User: Which surface does this nanobody cover on its target, a calcium-binding protein from Gammaproteobacteria?

Target sequence: MSSSKNAEIEERIYNDIVVDCYDELERSTGWHCYLDDRLAFPFEAECCQELTVSPLKMKERVVVTGMADQDYCEATMQVQIKWLDRTLAVPLVQLEASSDDVDEETVEAIGDWHYWVEQGYHF

Starting nanobody: QVQLVESGGGLVQAGGSLRLSCAASGIILRENIMAWYRQDPGKQRALVARIRGPDRTEYDDSVKGRFTISRDNAKNTVHLQMNSLKPEDTAVYYCNALDLYWGIHYWGQGTQVTVSS

The predicted pose of the binder on its target:
């Protein structure tokens, strides 16, 4: 539980994702760039967390089609989804990849973001 | 204003049980990671248990099988059921909420648990 810090993920975060970032905008930009590069859009995801800011319900499946514009990612990383023939942005923290059909790099990057949020780190 | 108020601490004999409660106001529990931390004398706070979503729980190895975290979203309360208590469980226990959107931690003032041998 105290060992919830993961050395591999910590190294990836501080050597690759937020390296040379000195303020909130730089750190959010670092995360946005990392996720945009690593997530293999489109991919299927499932809601693992209900949030008032989002219409998604637990276990609802969606197709993630891209990162939301960086403007929407200043508080938290958000992704674009196709939902009911509409496109909207939802927080990535409420989604998990389907492990059976989603490539390892995408699963890893989603896990990296969940780790960041679960550690309580800030941009 | 966010408030977390712990209750249920006290003195108990080894092998006994206590149920800690955390009454929350100003936050929506299901939108936070809720946790119990404890602070042993002379040490830093350490995670004991946390809960996210309806059924994602995580426990420190030293308490697995003995402690159970749960939450009642309707009453906006979080609980820690502590069974088979040992003297080494003596600590101040703190309720914590981590806002999943803003990344902000909220803390209660703590409740003392003392387990006598």
């Amino acid at each position: 539980m105290s060992s919830s810090k993961n050395a591999e993920i910590e190294e990836r975060i501080y050597n690759d994702i937020v390296v040379d970032c000195y303020d909130e905008l730089e750190r959010s930009t670092g995360w946005h760039c990392y996720l945009d590069d690593r997530l293999a859009f489109p991919f299927e995801a499932e809601c693992c967390q209900e949030l008032t800011v989002s219409p998604l319900k637990m276990k609802e499946r969606v197709v993630v089609t891209g990162m939301a514009d960086q403007d929407y990612c200043e508080a938290t990383m958000q992704v674009q989804i196709k939902w009911l023939d509409r496109t909207l942005a939802v927080p990535l923290v409420q989604l998990e990849a389907s492990s059976d059909d989603v490539d390892e790099e995408t699963v890893e990057a989603i896990g990296d973001w969940h780790y960041w949020v679960e550690q309580g780190y800030h941009f | 204003q966010v408030q977390l108020v712990e209750s249920g601490g006290g003195l108990v004999q080894a092998g006994g049980s206590l149920r800690l409660s955390c009454a929350a106001s100003g936050i929506i529990l299901r939108e936070n990671i809720m946790a119990w931390y404890r602070q042993d004398p002379g040490k830093q706070r350490a995670l004991v248990a946390r809960i996210r979503g309806p059924d994602r729980t995580e426990y420190d190895d030293s308490v697995k099988g003995r402690f159970t975290i749960s939450r009642d979203n309707a009453k906006n309360t979080v609980h820690l059921q502590m069974n088979s208590l040992k003297p080494e469980d003596t600590a101040v226990y703190y309720c914590n909420a981590l806002d999943l959107y803003w990344g902000i931690h909220y803390w209660g003032q703590g409740t003392q648990v003392t387990v006598s041998s």

Expert: It covers the target's loop around Gln49 to Val53, a patch including Ala75, Val93 and Glu96, and the helix and tail from His114 to His122. Numbering is sequential along each chain, not an antibody scheme. All structures and outcomes here are a model's predictions, plausible but unverified by experiment.

User: The binder's Gly53, in CDR2, only grazes target Gln49. If we introduce G53Q, should we expect an improvement?

Expert: No, expect no meaningful change. Gln53 hydrogen-bonds to target Gln49 and the Glu50 backbone and rests against Met58. However, binder Arg52 loses its hydrogen bonds to target Gln49, His114 and the Val93 backbone, so gains and losses probably cancel. The starting design remains the current lead.

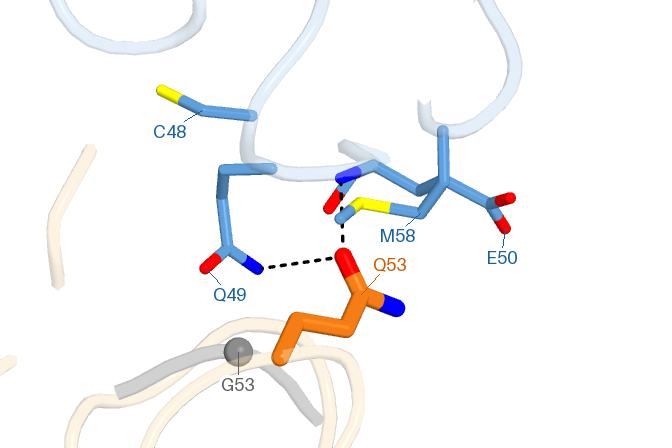
G53Q beside target Gln49, Glu50 and Met58, with the old side chain gray, the new one orange and target residues blue. Each close-up shows one of several predicted models, with close polar atoms joined by dashes; the text follows the consensus of the predictions, so the two can differ.

User: Arg56, in the binder's CDR2, forms a salt bridge with target Glu96. After R56K, does predicted binding go down?

Expert: Yes, it goes down, and the model cannot place this variant reliably. Lysine keeps the charge, so arginine's longer reach or forked hydrogen-bonding tip may be what matters.

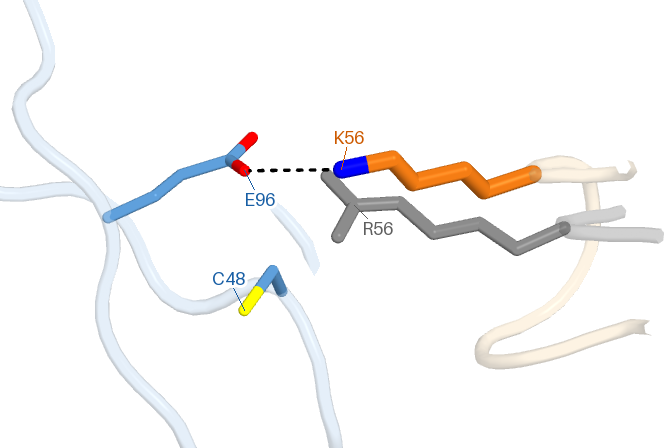
R56K with target Cys48 and Glu96.

User: The binder's Ile33, in CDR1, lies against target Glu118. Is I33K an improvement or a regression over the current lead?

Expert: A large predicted regression, with no dependable binding arrangement. Lysine might seem a natural partner for glutamate, but binder Arg50 and Arg52 already pair with Glu118. Another positive charge may crowd them while giving up nonpolar contact.

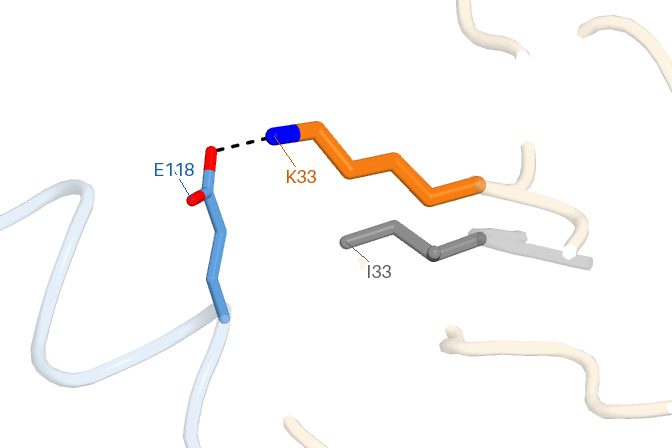
I33K next to target Glu118.

User: Binder Tyr59, in CDR2, has no consistent contact with the target. Is it correct to say that Y59F outperforms the current lead?

Expert: No, predicted performance is on par. Phe59 makes no lasting contact either, so the hydroxyl appears to matter little to the interface. The tyrosine stays.

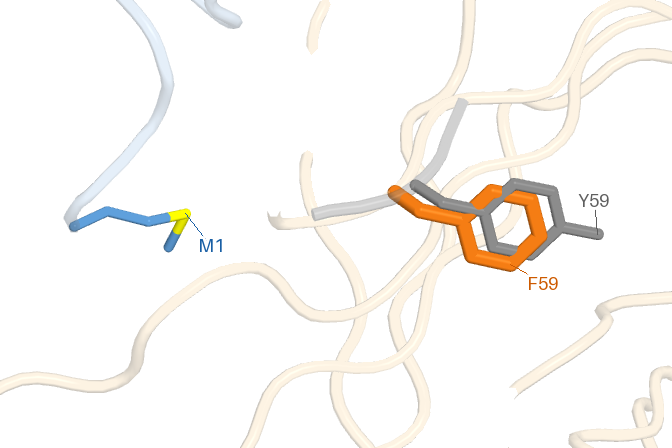
Y59F with target Met1.

User: Ile28, in the binder's CDR1, just brushes target Thr52. Would the I28Q variant bind better or worse?

Expert: Much worse, by prediction, and its placement is uncertain. So light a contact does not explain the drop. Perhaps the nonpolar isoleucine helps hold CDR1 in shape.

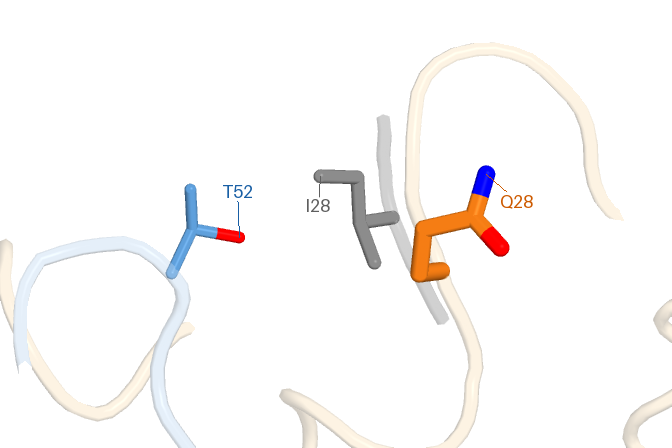
I28Q near target Thr52.

User: If R56Y replaces the binder arginine that pairs with target Glu96, is it worth keeping?

Expert: No, predicted binding declines, and no clear docking emerges. Tyrosine can donate a hydrogen bond, but it is uncharged and cannot reproduce the salt bridge.

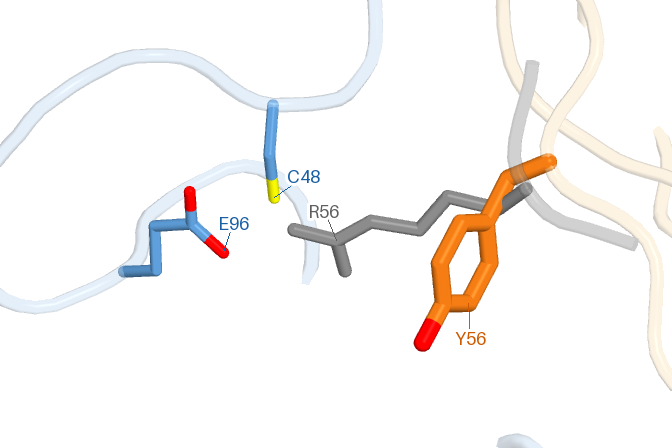
R56Y with target Cys48 and Glu96.

User: Binder Arg52, in CDR2, hydrogen-bonds to target Gln49, His114 and the Val93 backbone, and forms a salt bridge with Glu118. Should we expect R52Y to improve things?

Expert: No, expect a decline, with the complex left uncertain. Arginine ties separate stretches of the target together, and a stiff, neutral ring with a lone hydroxyl probably cannot serve all those partners.

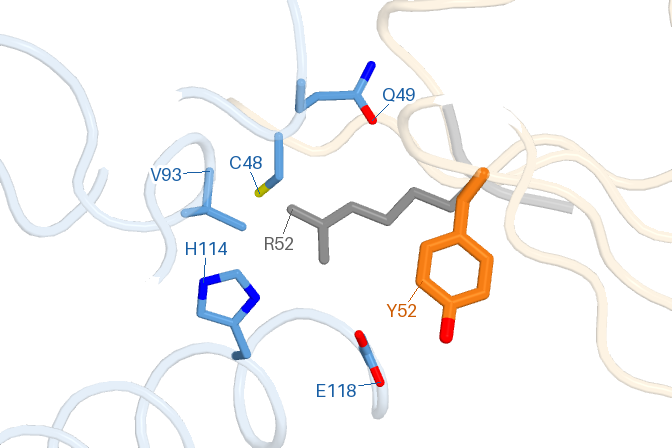
R52Y among target Gln49, Val93, His114 and Glu118.

User: Back at the binder's Arg56, opposite target Glu96, does R56N lower predicted binding?

Expert: Yes, and again the model settles on no trustworthy arrangement. Asparagine is short and neutral. Taken with lysine and tyrosine, this suggests the site wants arginine's charge and geometry together.

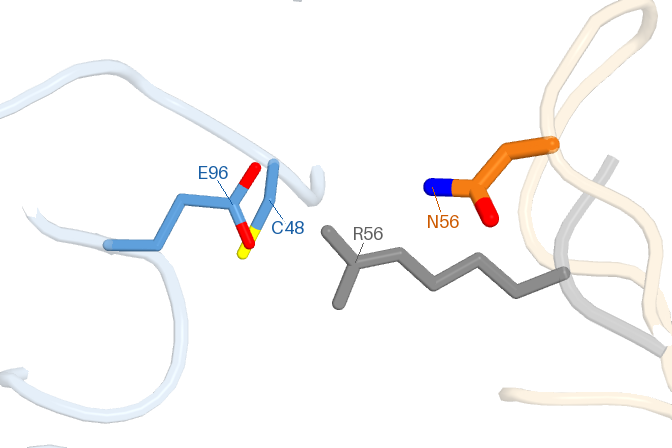
R56N with target Cys48 and Glu96.

User: Gly103, in the binder's CDR3, hydrogen-bonds through its backbone to target His122. Is G103Q an improvement or a regression?

Expert: A predicted improvement, and this variant becomes the current lead. Gln103 leans on target Val117 and hydrogen-bonds to the Tyr121 backbone. Glutamine seems to fill space that glycine leaves empty, offering both a nonpolar stem and a polar tip.

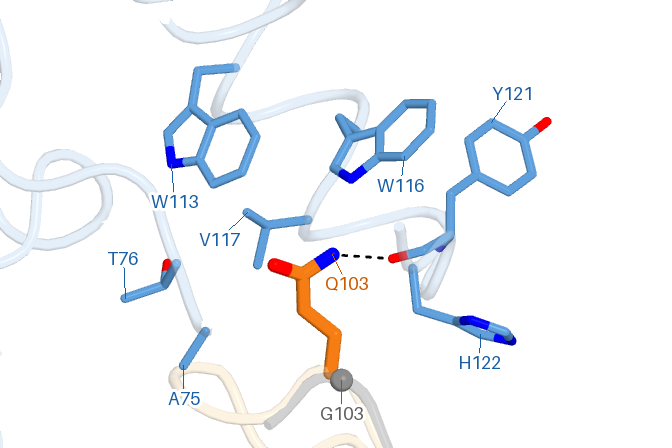
G103Q near target Val117, Tyr121 and His122.

User: In that lead, binder Leu100 of CDR3 rests on target Gln49. Does adding L100T outperform it?

Expert: No, it is predicted to underperform. Thr100 hydrogen-bonds to target Gln49 and touches Val93 and Val117. But binder Arg52 loses its bonds to Gln49 and the Val93 backbone, and the binder's backbone bond to Gln49 shifts from Arg30 to Glu31. The new hydroxyl may disturb an existing network.

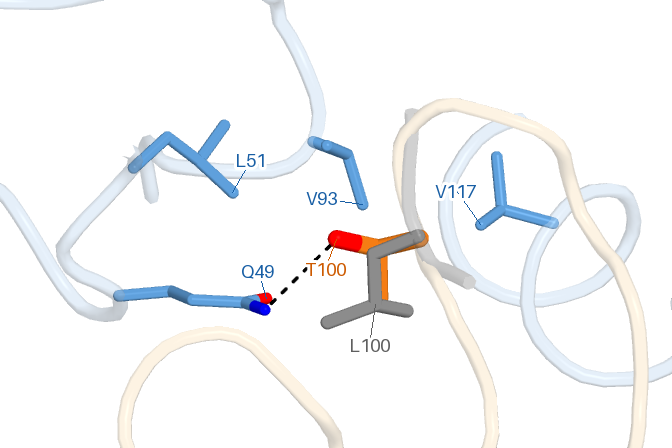
L100T among target Gln49, Leu51, Val93 and Val117.

User: Would L100Y, replacing the same leucine against target Gln49, bind better or worse?

Expert: Far worse in the prediction, which offers no convincing fit. The ring is probably too bulky for the space between target Gln49, Leu51, Val93 and Val117.

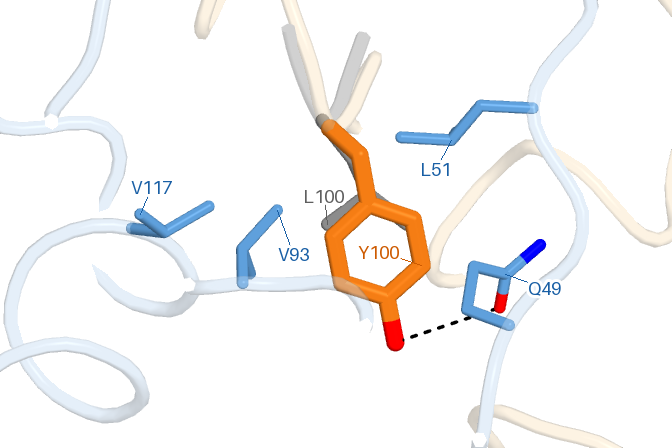
L100Y among target Gln49, Leu51, Val93 and Val117.

User: Binder Leu98, also in CDR3, sits against target Glu118 and Gly120. Would L98F be worth keeping?

Expert: No, predicted binding falls sharply and the binder's position becomes unclear. Glycine lets the leucine approach the target's backbone closely, which may leave no room for a broader, rigid ring.

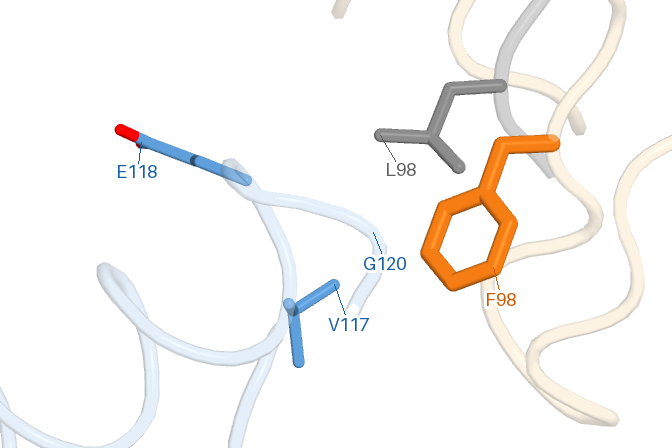
L98F beside target Val117, Glu118 and Gly120.

User: The binder's Glu31, in CDR1, contacts target Leu51 and Thr52, hydrogen-bonding to the threonine's side chain and backbone. Should we expect E31Y to help?

Expert: No, expect a steep decline, without a reliable model of the complex. A carboxylate can accept hydrogen bonds from both parts of Thr52, a grip that a large phenol is unlikely to copy.

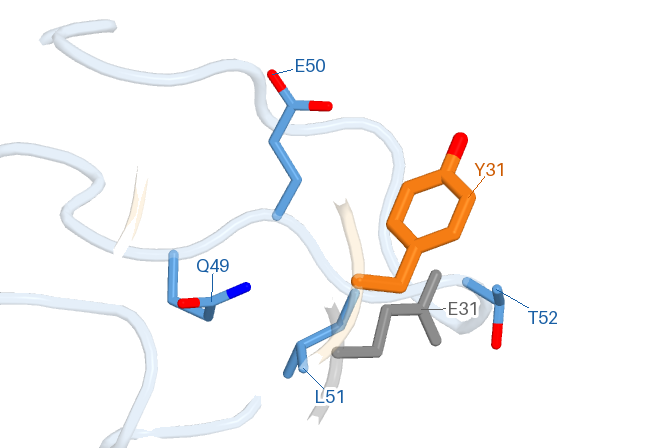
E31Y at the target loop from Gln49 to Thr52.

User: With E31N in place of that glutamate on target Thr52, does predicted binding go down?

Expert: Yes, by a lot, and the docking is again doubtful. Asparagine is polar, but it is shorter, lacks the charge and swaps an accepting oxygen for a donor group. Polarity alone seems insufficient.

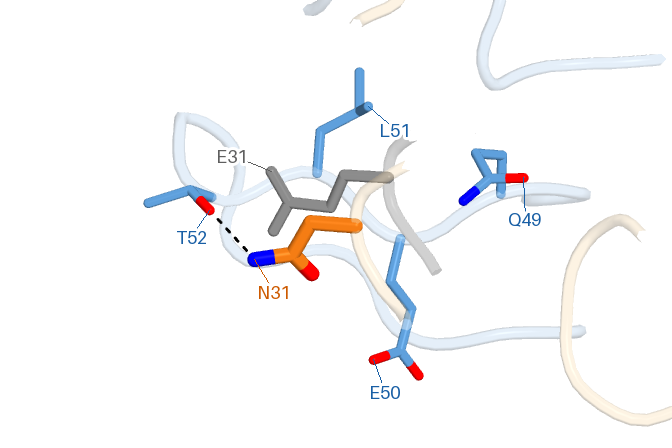
E31N at the target loop from Gln49 to Thr52.

User: Returning to binder Leu100 and its contact with target Gln49, is L100S an improvement or a regression?

Expert: A predicted regression. Ser100 hydrogen-bonds to target Gln49 and touches Val93, while binder His105 gains a bond to the Glu118 backbone. Yet binder Arg52 lets go of Gln49, binder Ile33 leaves Glu118, and the backbone bond to Gln49 again moves from Arg30 to Glu31. As with threonine, a small hydroxyl side chain appears to unsettle its neighbours.

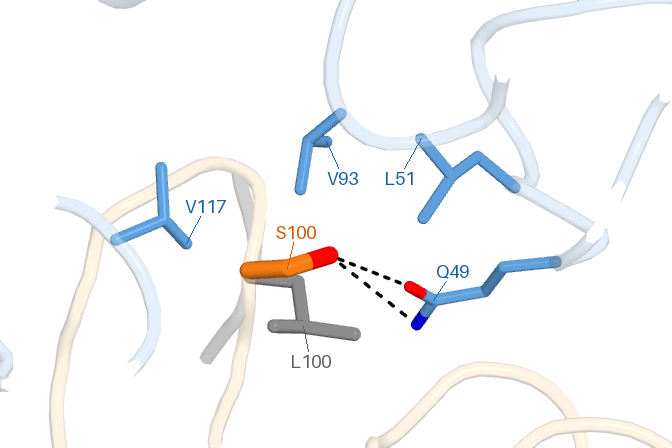
L100S among target Gln49, Leu51, Val93 and Val117.

User: Binder Glu31 still holds target Leu51 and Thr52. Is it correct that E31D outperforms the current lead?

Expert: Yes, it is predicted to, and it becomes the current lead, with G103Q retained. Asp31 keeps the glutamate's contacts. In addition, binder Ile28 settles onto target Thr52, and binder Arg30 touches Glu50 and hydrogen-bonds to Thr52. The shorter acid probably draws CDR1 closer. Asparagine is similar in size, so its decline points to the carboxylate as the key feature.

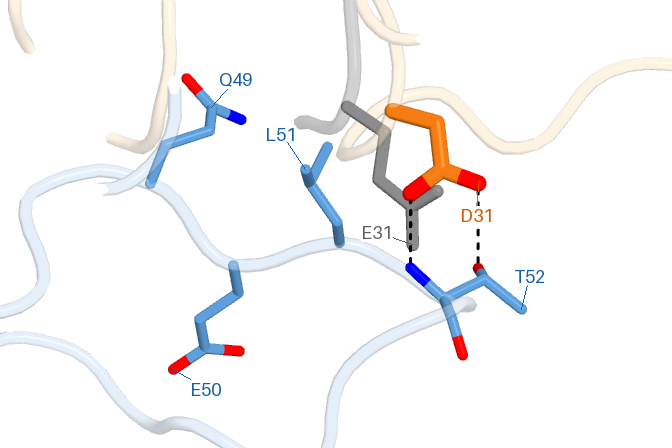
E31D at the target loop from Gln49 to Thr52.

User: Binder Leu100 now touches target Gln49, Leu51 and Val93. Would L100F bind better or worse?

Expert: Much worse, according to the model. Phe100 touches the same residues, so the contacts do not explain the loss. Together with tyrosine, it suggests that an aromatic ring strains the fit.

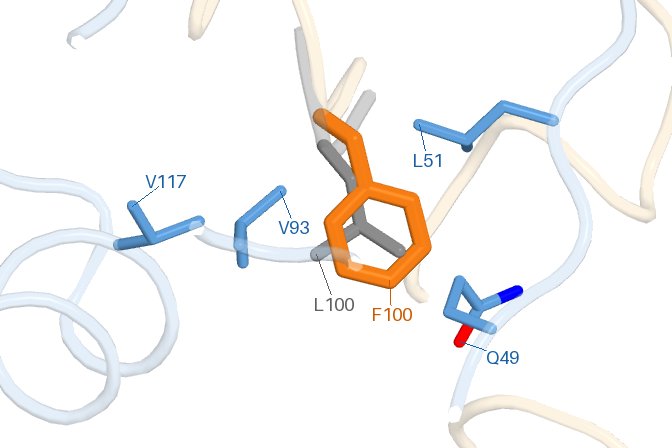
L100F among target Gln49, Leu51, Val93 and Val117.

User: The binder's Asp31 lies against target Leu51 and hydrogen-bonds to Thr52. If we adopt D31L, is it worth keeping?

Expert: No, predicted binding drops heavily, and no credible placement remains. Leucine roughly matches aspartate in shape, but its side chain cannot hydrogen-bond, which likely costs the hold on Thr52.

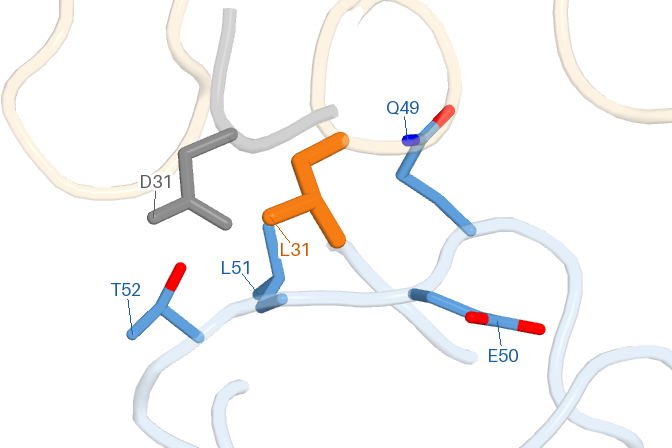
D31L at the target loop from Gln49 to Thr52.

User: Binder Ile33 still rests on target Glu118. If we introduce I33M, should we expect an improvement?

Expert: Yes, an improvement is expected, making this variant the current lead. Met33 touches the same glutamate, so no new partner accounts for the gain. Its flexible, unbranched chain may fit more snugly, without the charge that lysine brings.

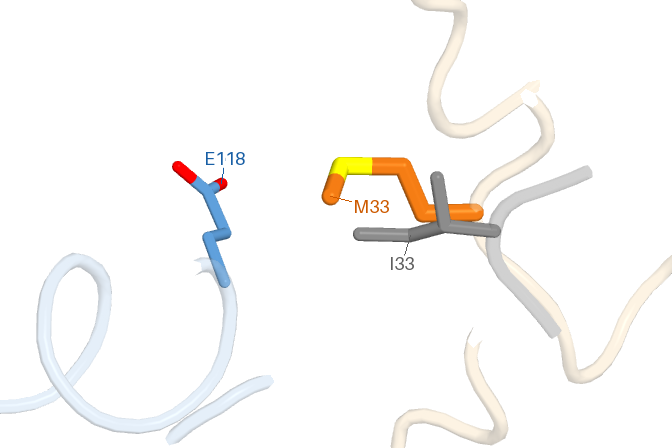
I33M next to target Glu118.

User: Which design is best overall?

Expert: The one combining G103Q, E31D and I33M. It is predicted to bind far better than the starting nanobody, and its interface is modelled with confidence.

Final sequence: QVQLVESGGGLVQAGGSLRLSCAASGIILRDNMMAWYRQDPGKQRALVARIRGPDRTEYDDSVKGRFTISRDNAKNTVHLQMNSLKPEDTAVYYCNALDLYWQIHYWGQGTQVTVSS

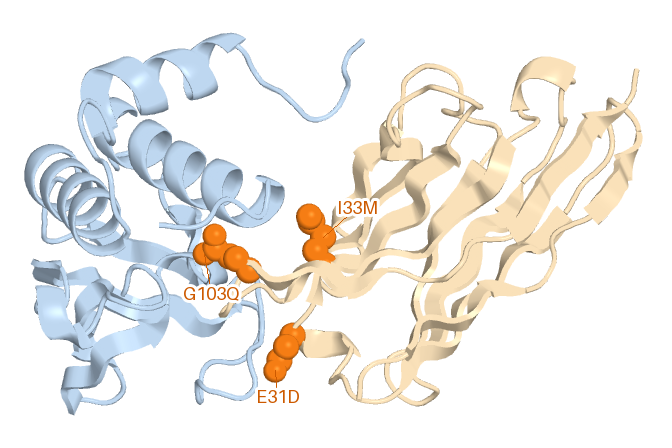
The final complex, with the target pale blue, the binder pale orange and side chains that differ from the start as orange spheres.

User: What does this target want from a binder?

Expert: The predictions favor a carboxylate at binder position 31, preferably aspartate, to grip target Thr52. They favor arginines facing the target's acids: Arg52 links Glu118 to Gln49, Val93 and His114, while Arg56 pairs with Glu96 and, in the final design, Glu118.

Around these, they favor aliphatic binder side chains, namely Ile28 by target Thr52, Met33 on Glu118, and leucines at 98 and 100, plus Gln103 to reach target Val117 and the Tyr121 backbone. The binder's Arg50, Pro54, Tyr101 and Trp102 also make contacts, but no variant tests them.

The predictions disfavor neutral residues at binder position 31, lysine at 33, glutamine at 28, replacing Arg52 or Arg56, aromatic rings at 98 or 100, and small hydroxyl side chains at 100. A new hydrogen bond to target Gln49 brings no predicted gain when Arg52 loses its own.